A glutamate on one strand of the MliC family protein from Morganellaceae marks this site, with hydrophobic side chains next to it and more acidic residues nearby. The binder is an antibody Fv, numbered sequentially along each chain. All structures and binding outcomes here are computational estimates, and none has been measured.

Target: MKVAFPDAKTAVMVYSDEIIVLKEAVAASGARYVGENFQLWSNGKNELNLASISEDDAVKGKVAEDKGRTCKLVK

Starting antibody: VH: EVQLQQSGAELVRPGALVKLSCKASGFDFTIYEMHWVKQRPEQGLELIGWILPFNGLTIYDPKFQDKASITADTSSNTAYLQLSSLTSEDTAVYYCARRLTSFLKYWGQGTTLTVSS VL: DIKMTQSPSSMSASLGESVTITCKASRDIDDYLSWYQQKPWKSPKTLIYYAKKLKDGVPSRFSGSGSGQDYSLTISSLESDDTATYYCLQFGSRPKTFGSGTKLELK

Co-folded model of the target and the binder:
């Protein structure tokens, strides 16, 4: 999985050879991004959590029920 | 509610150019691929190509590379399909469809294009 | 480009029967395949995505199976409302490709 942040409000993820655009969403802490059926969440510690989110929950501004997978930045 | 509203039927002459529209509502237009699909009478579905409005990235099926031009206007949430050098082979119904992950979840109602002398 | 071979091109079946439609990809598409139903003069409607996942609101008599290059749509207990043309679509490789379609008619 590759992720880039072209600006502060946008994440772009390559997932299974598809480009997924995610936009900044409301979060109590860290940076949360939502696009399609995906939620990305960063707490600023070189970790990103990738979770599935229903389209309905995404539209309503809800946090994903799926606990997701935590990925570490490799560099 | 997600809606894709396509422009009305077109009757055009061979050799002309036409621009079909697909106005989106109910979702963030910038983040979803918008696909265009051709269906000739008594024929199957053919994917023309798609655009990602976020950055304008556009991918075409090679069959349509020299026929179609896909654009998007994020200020009006509208995707466009332009077809050039029209022939009778371009007579078809054209659909726009929005991707969700691995499938085309939402479809417009279709626009009928008739190319007639 | 991935070639999608869909078969049969048409079929007739009776109410209550079970039918199977197949799509074969020229390369492994890793379950990135969806199935669509289209009735005359209507937009296509999604039935199955990711090879086997039933879209919400679609009757459970529709099911998807297969993996790798070989995928199938099965319709059990056919109803008159199932008269339509069925298409697969692969998203596993670009350009994304539809199958040629299967026209299903009830006797």

That glutamate, target E18, initially pairs with heavy R99 and light K96. Each variant is built on, and compared with, the best design so far, called the template.

What does R to K at heavy position 98 do?

Prediction: It is expected to reduce affinity. In CDR-H3, R98 forms a salt bridge with target E55. Lysine keeps the charge, so arginine's reach or shape may matter, but the variant has no reliable pose to confirm this.

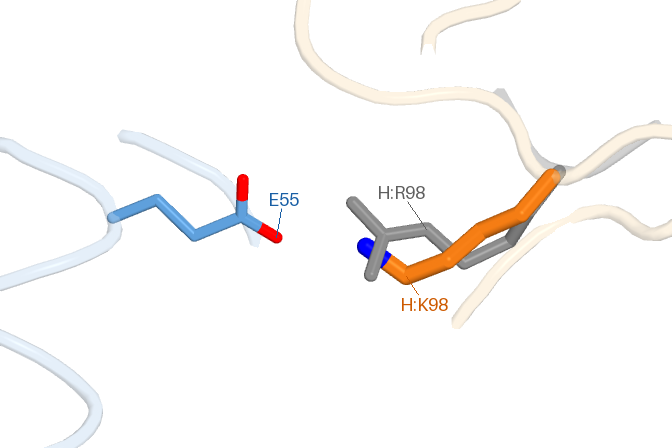
R to K at heavy position 98, overlaid on the template's pose, with the old side chain gray, the new one orange and target E55 blue. Each close-up shows one of several predicted models, with close polar atoms joined by dashes; a bond that most other predictions lack is treated as absent in the text.

How about F to Q at heavy position 103?

Prediction: The variant is less likely to bind, by the model. This CDR-H3 phenylalanine has no consistent target contact and the variant's placement is uncertain, so contacts leave the loss unexplained.

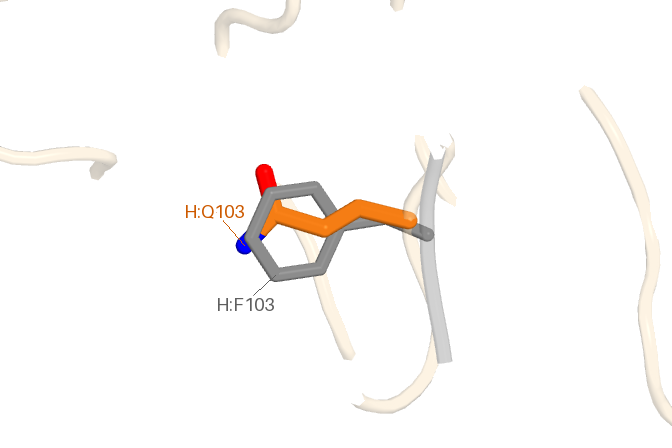
F to Q at heavy position 103, overlaid on the template's pose.

What follows from Y to Q at light position 32?

Prediction: Affinity is expected to rise, and this becomes the template. The CDR-L1 tyrosine rests against target S16 and hydrogen-bonds to it, whereas glutamine only grazes it. Heavy F54 also loses contact with target P6, so the gain has no evident source in the contacts.

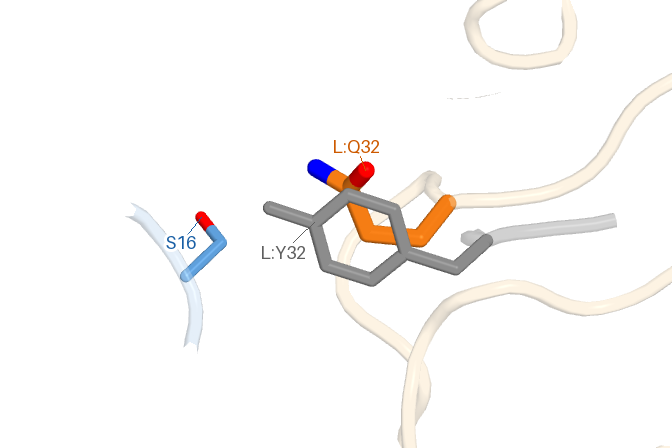
Y to Q at light position 32, beside target S16.

Does T to S at heavy position 101 matter?

Prediction: Expected affinity is about the same, and the template stays. Serine keeps this CDR-H3 residue's backbone hydrogen bond to target E36 but loses threonine's bond to N37 and packing against F38. Elsewhere, heavy T30 gains a bond to target K23, while heavy R99 loses its bond to the target I19 backbone.

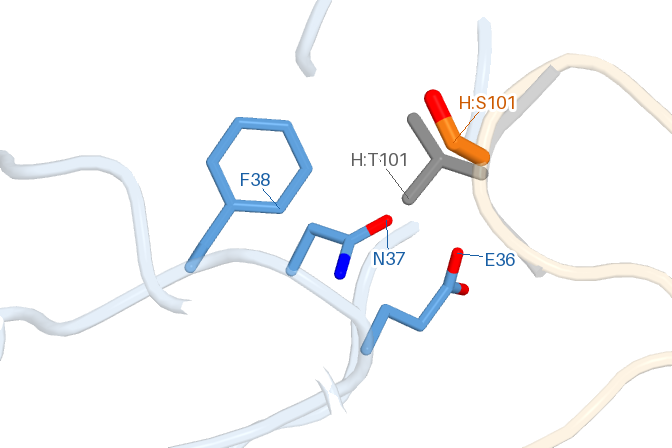
T to S at heavy position 101, with target E36, N37 and F38.

What about R to A at light position 94?

Prediction: Binding becomes far less likely, by the model. From CDR-L3, R94 hydrogen-bonds to the backbone of target D17. Alanine's side chain cannot do this, a plausible cause, though no dependable pose emerges.

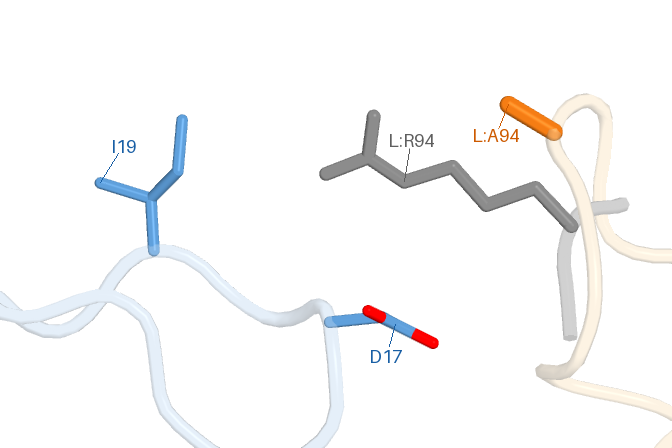
R to A at light position 94, near target D17 and I19.

How does I to L at heavy position 31 fare?

Prediction: It is expected to reduce affinity sharply. In CDR-H1, I31 lies against target V21 and K23. Leucine is similarly hydrophobic but branches differently, suggesting that shape matters, although the variant cannot be placed with confidence.

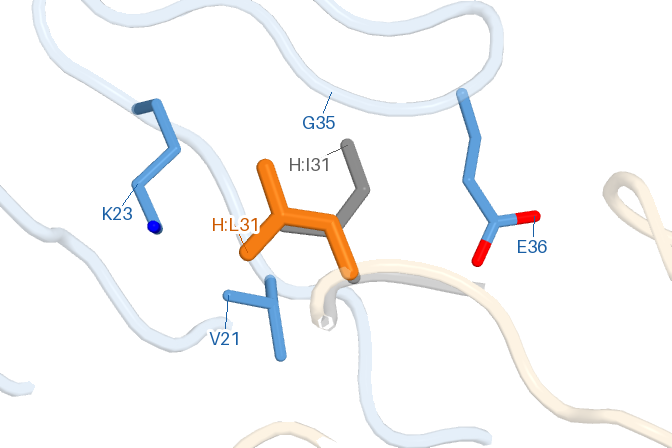
I to L at heavy position 31, overlaid on the template's pose near target V21 and K23.

What comes of K to R at light position 96?

Prediction: The substitution is expected to enhance affinity and is carried forward. Either residue forms a salt bridge from CDR-L3 to target E18. Arginine's broad, flat charged group may meet the carboxylate with better geometry.

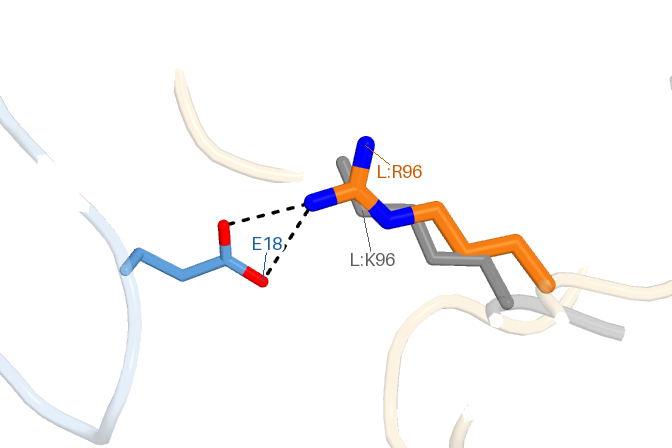
K to R at light position 96, beside target E18.

And S to G at heavy position 102?

Prediction: This variant is more likely to bind, by the model, and takes over as the template. Neither residue consistently touches the target. Neighboring heavy T101 trades a hydrogen bond with target N37 for one with E36, and heavy Y106 loses its bond to target E55. Glycine's flexibility may let CDR-H3 settle differently.

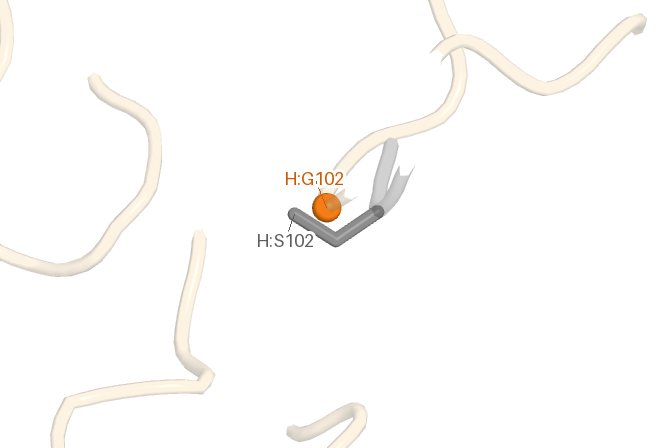
S to G at heavy position 102.

What happens with I to F at heavy position 31?

Prediction: Expected affinity falls. Phenylalanine still touches target V21 and K23 and adds L22, yet wider contact brings no benefit. Together with the leucine result, this suggests that the spot suits isoleucine's shape.

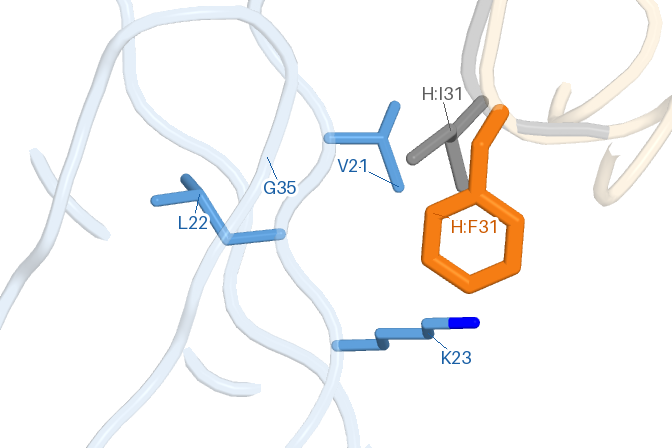
I to F at heavy position 31, with target V21, L22 and K23.

Where does R to D at light position 96 lead?

Prediction: The model makes binding less likely. The salt bridge to target E18 disappears, and aspartate probably sits poorly near another negative charge. Heavy R99 also loses its links to target I19 and E36, and new contacts elsewhere apparently fail to compensate.

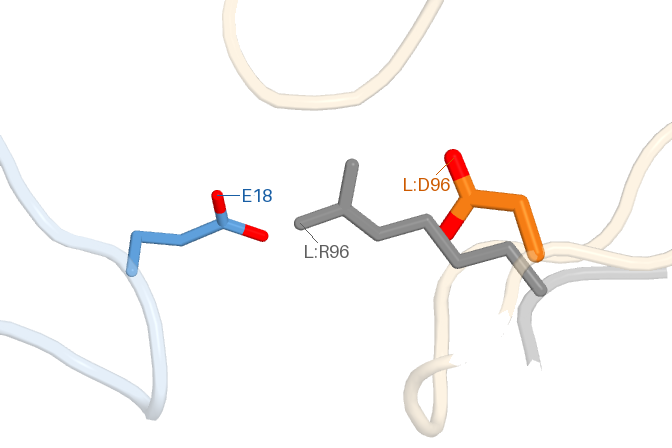
R to D at light position 96, near target E18.

What if T to S at heavy position 101, F to Q at heavy position 103 and F to I at light position 91 come together?

Prediction: The combination is expected to enhance affinity, and all three enter the template. Heavy S101 keeps the backbone bond to target E36, gives up threonine's other contacts with E36 and F38, and nestles against N37, hydrogen-bonding to its side chain and backbone. In CDR-L3, I91 presses against target E18, which phenylalanine only brushes. Heavy position 103 still has no lasting target contact.

Target E18 loses its salt bridge to light R96 but gains contacts with heavy R99 and G102, while heavy E33 bonds to the target I19 backbone. No single substitution can take the credit. The heavy ones are neutral or harmful alone on earlier templates, so context appears to matter.

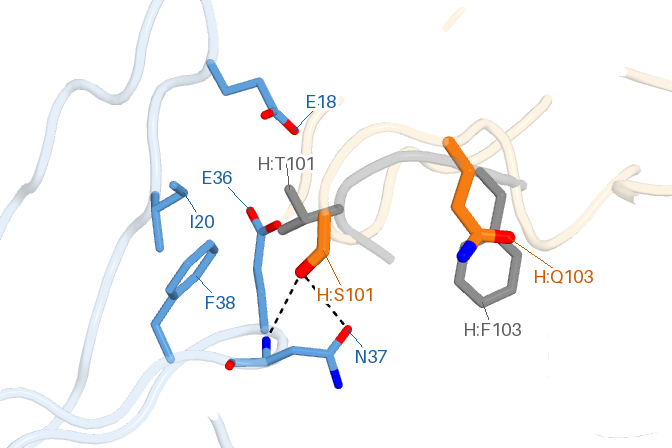
T to S at heavy position 101 and F to Q at heavy position 103, with target E18, E36, N37 and F38.

How do Y to H at position 32, L to E at position 52 and Y to V at position 106 combine in the heavy chain?

Prediction: A large drop in affinity is expected. In the template, heavy Y32 leans on target E36, heavy L52 covers target I19 and V21, and heavy Y106 hydrogen-bonds to target E55. A charge on that hydrophobic patch could be costly, but there is no trustworthy pose and the effects cannot be separated.

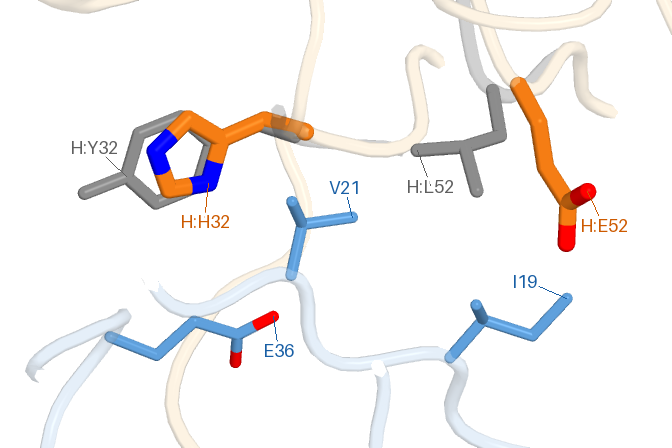
L to E at heavy position 52 and Y to H at heavy position 32, overlaid on the template's pose near target I19, V21 and E36.

What about F to L at heavy position 54, Y to H at heavy position 106 and Y to W at light position 50?

Prediction: The variant is much less likely to bind, by the model. In CDR-H2, F54 spans target T10, V12 and V21, whereas leucine hardly reaches V21. Target E55 loses both heavy Y106's contacts and its salt bridge with heavy R98. In CDR-L2, tryptophan lies against target N37 and F38, abandoning tyrosine's contacts with Y15 and E18. Any of these could contribute.

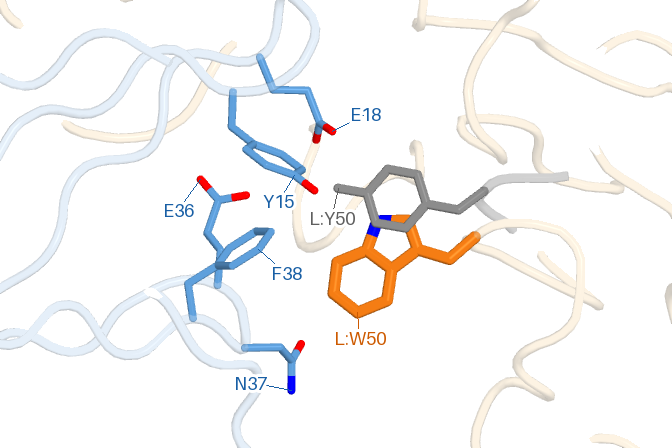
Y to W at light position 50, with target Y15, E18, N37 and F38.

What does I to Y at light position 91 bring?

Prediction: It is expected to reduce affinity greatly. Tyrosine only skims target E18, much as phenylalanine does, and heavy E33, R99 and S101 lose contacts with target I19, E18 and N37, respectively. An aromatic ring may fit this space poorly.

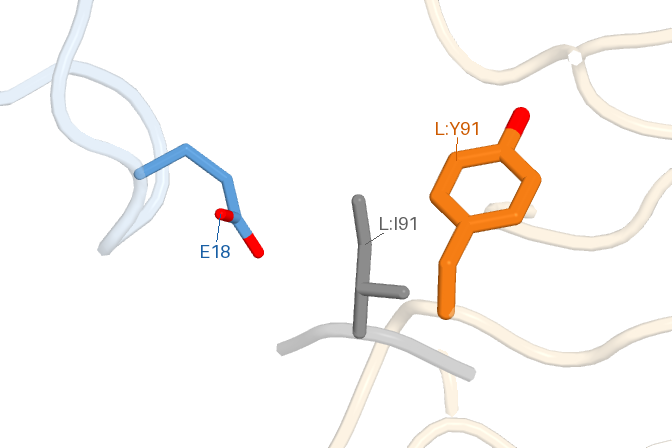
I to Y at light position 91, beside target E18.

How does R to W at light position 96 turn out?

Prediction: Modelled affinity falls steeply. In this template, light R96 forms a salt bridge with target D17 and bonds to its backbone. Tryptophan hydrogen-bonds to D17 and touches E18 but carries no charge. Across the residues tried here, positive charge appears to be preferred.

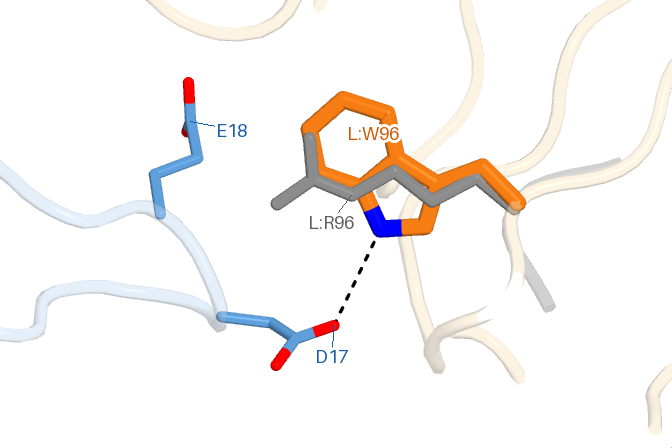
R to W at light position 96, with target D17 and E18.

What is the effect of Y to R at heavy position 32?

Prediction: By the model, binding is far less likely. This CDR-H1 tyrosine rests against target E36. Arginine could in principle pair with that glutamate, but the variant yields no convincing pose. The ring's fit may count for more than an opposite charge.

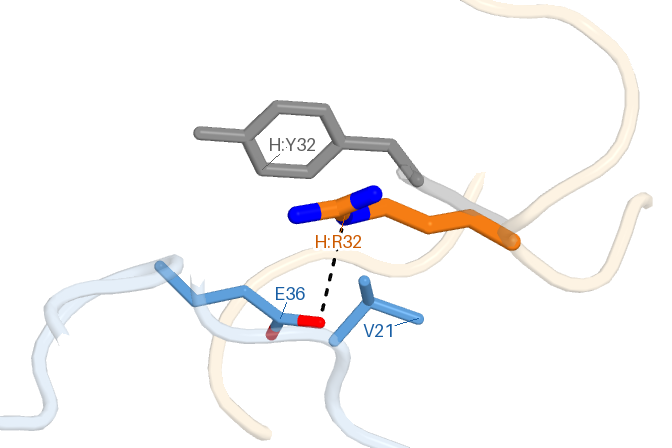
Y to R at heavy position 32, overlaid on the template's pose near target V21 and E36.

The best design overall carries heavy S101, G102 and Q103 with light Q32, I91 and R96. It is predicted to be far more likely to bind than the starting antibody, with moderate confidence in its modelled interface.

Final antibody: VH: EVQLQQSGAELVRPGALVKLSCKASGFDFTIYEMHWVKQRPEQGLELIGWILPFNGLTIYDPKFQDKASITADTSSNTAYLQLSSLTSEDTAVYYCARRLSGQLKYWGQGTTLTVSS VL: DIKMTQSPSSMSASLGESVTITCKASRDIDDQLSWYQQKPWKSPKTLIYYAKKLKDGVPSRFSGSGSGQDYSLTISSLESDDTATYYCLQIGSRPRTFGSGTKLELK

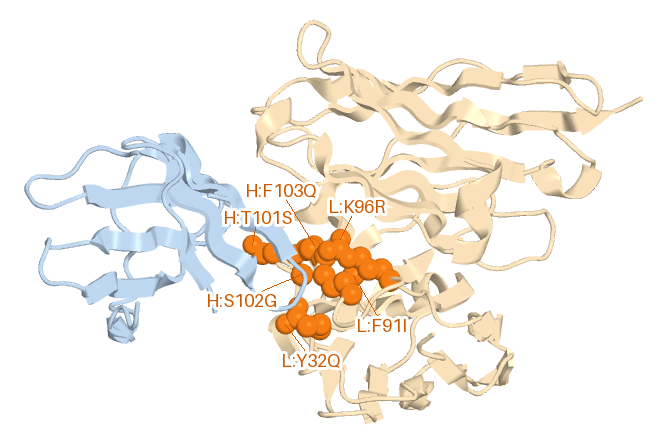
The final complex, with the target pale blue, the antibody pale orange and side chains that differ from the start as orange spheres.

For this target, the predictions favor well-placed positive charges against its acidic residues: heavy R99 at E18 and E36, heavy R98 and K105 at E55, and light R94 and R96 at D17. Arginine does better than lysine wherever they are compared.

They also favor shape-matched hydrophobic side chains at heavy I31, L52 and F54 around target V21, and isoleucine at light position 91 against target E18. Tyrosines remain at heavy positions 32 and 106 and light position 50, each lying against a target glutamate. Small residues at heavy positions 101 and 102 offer hydrogen bonds to target E18, E36 and N37. Support for heavy L52, F54, S101 and Y106 and light Y50 is less direct, since it comes from combined substitutions.

The predictions argue against removing the CDR-L3 positive charges, putting leucine or phenylalanine at heavy position 31, placing tyrosine at light position 91, or trading heavy Y32 for arginine simply because an acidic residue is near.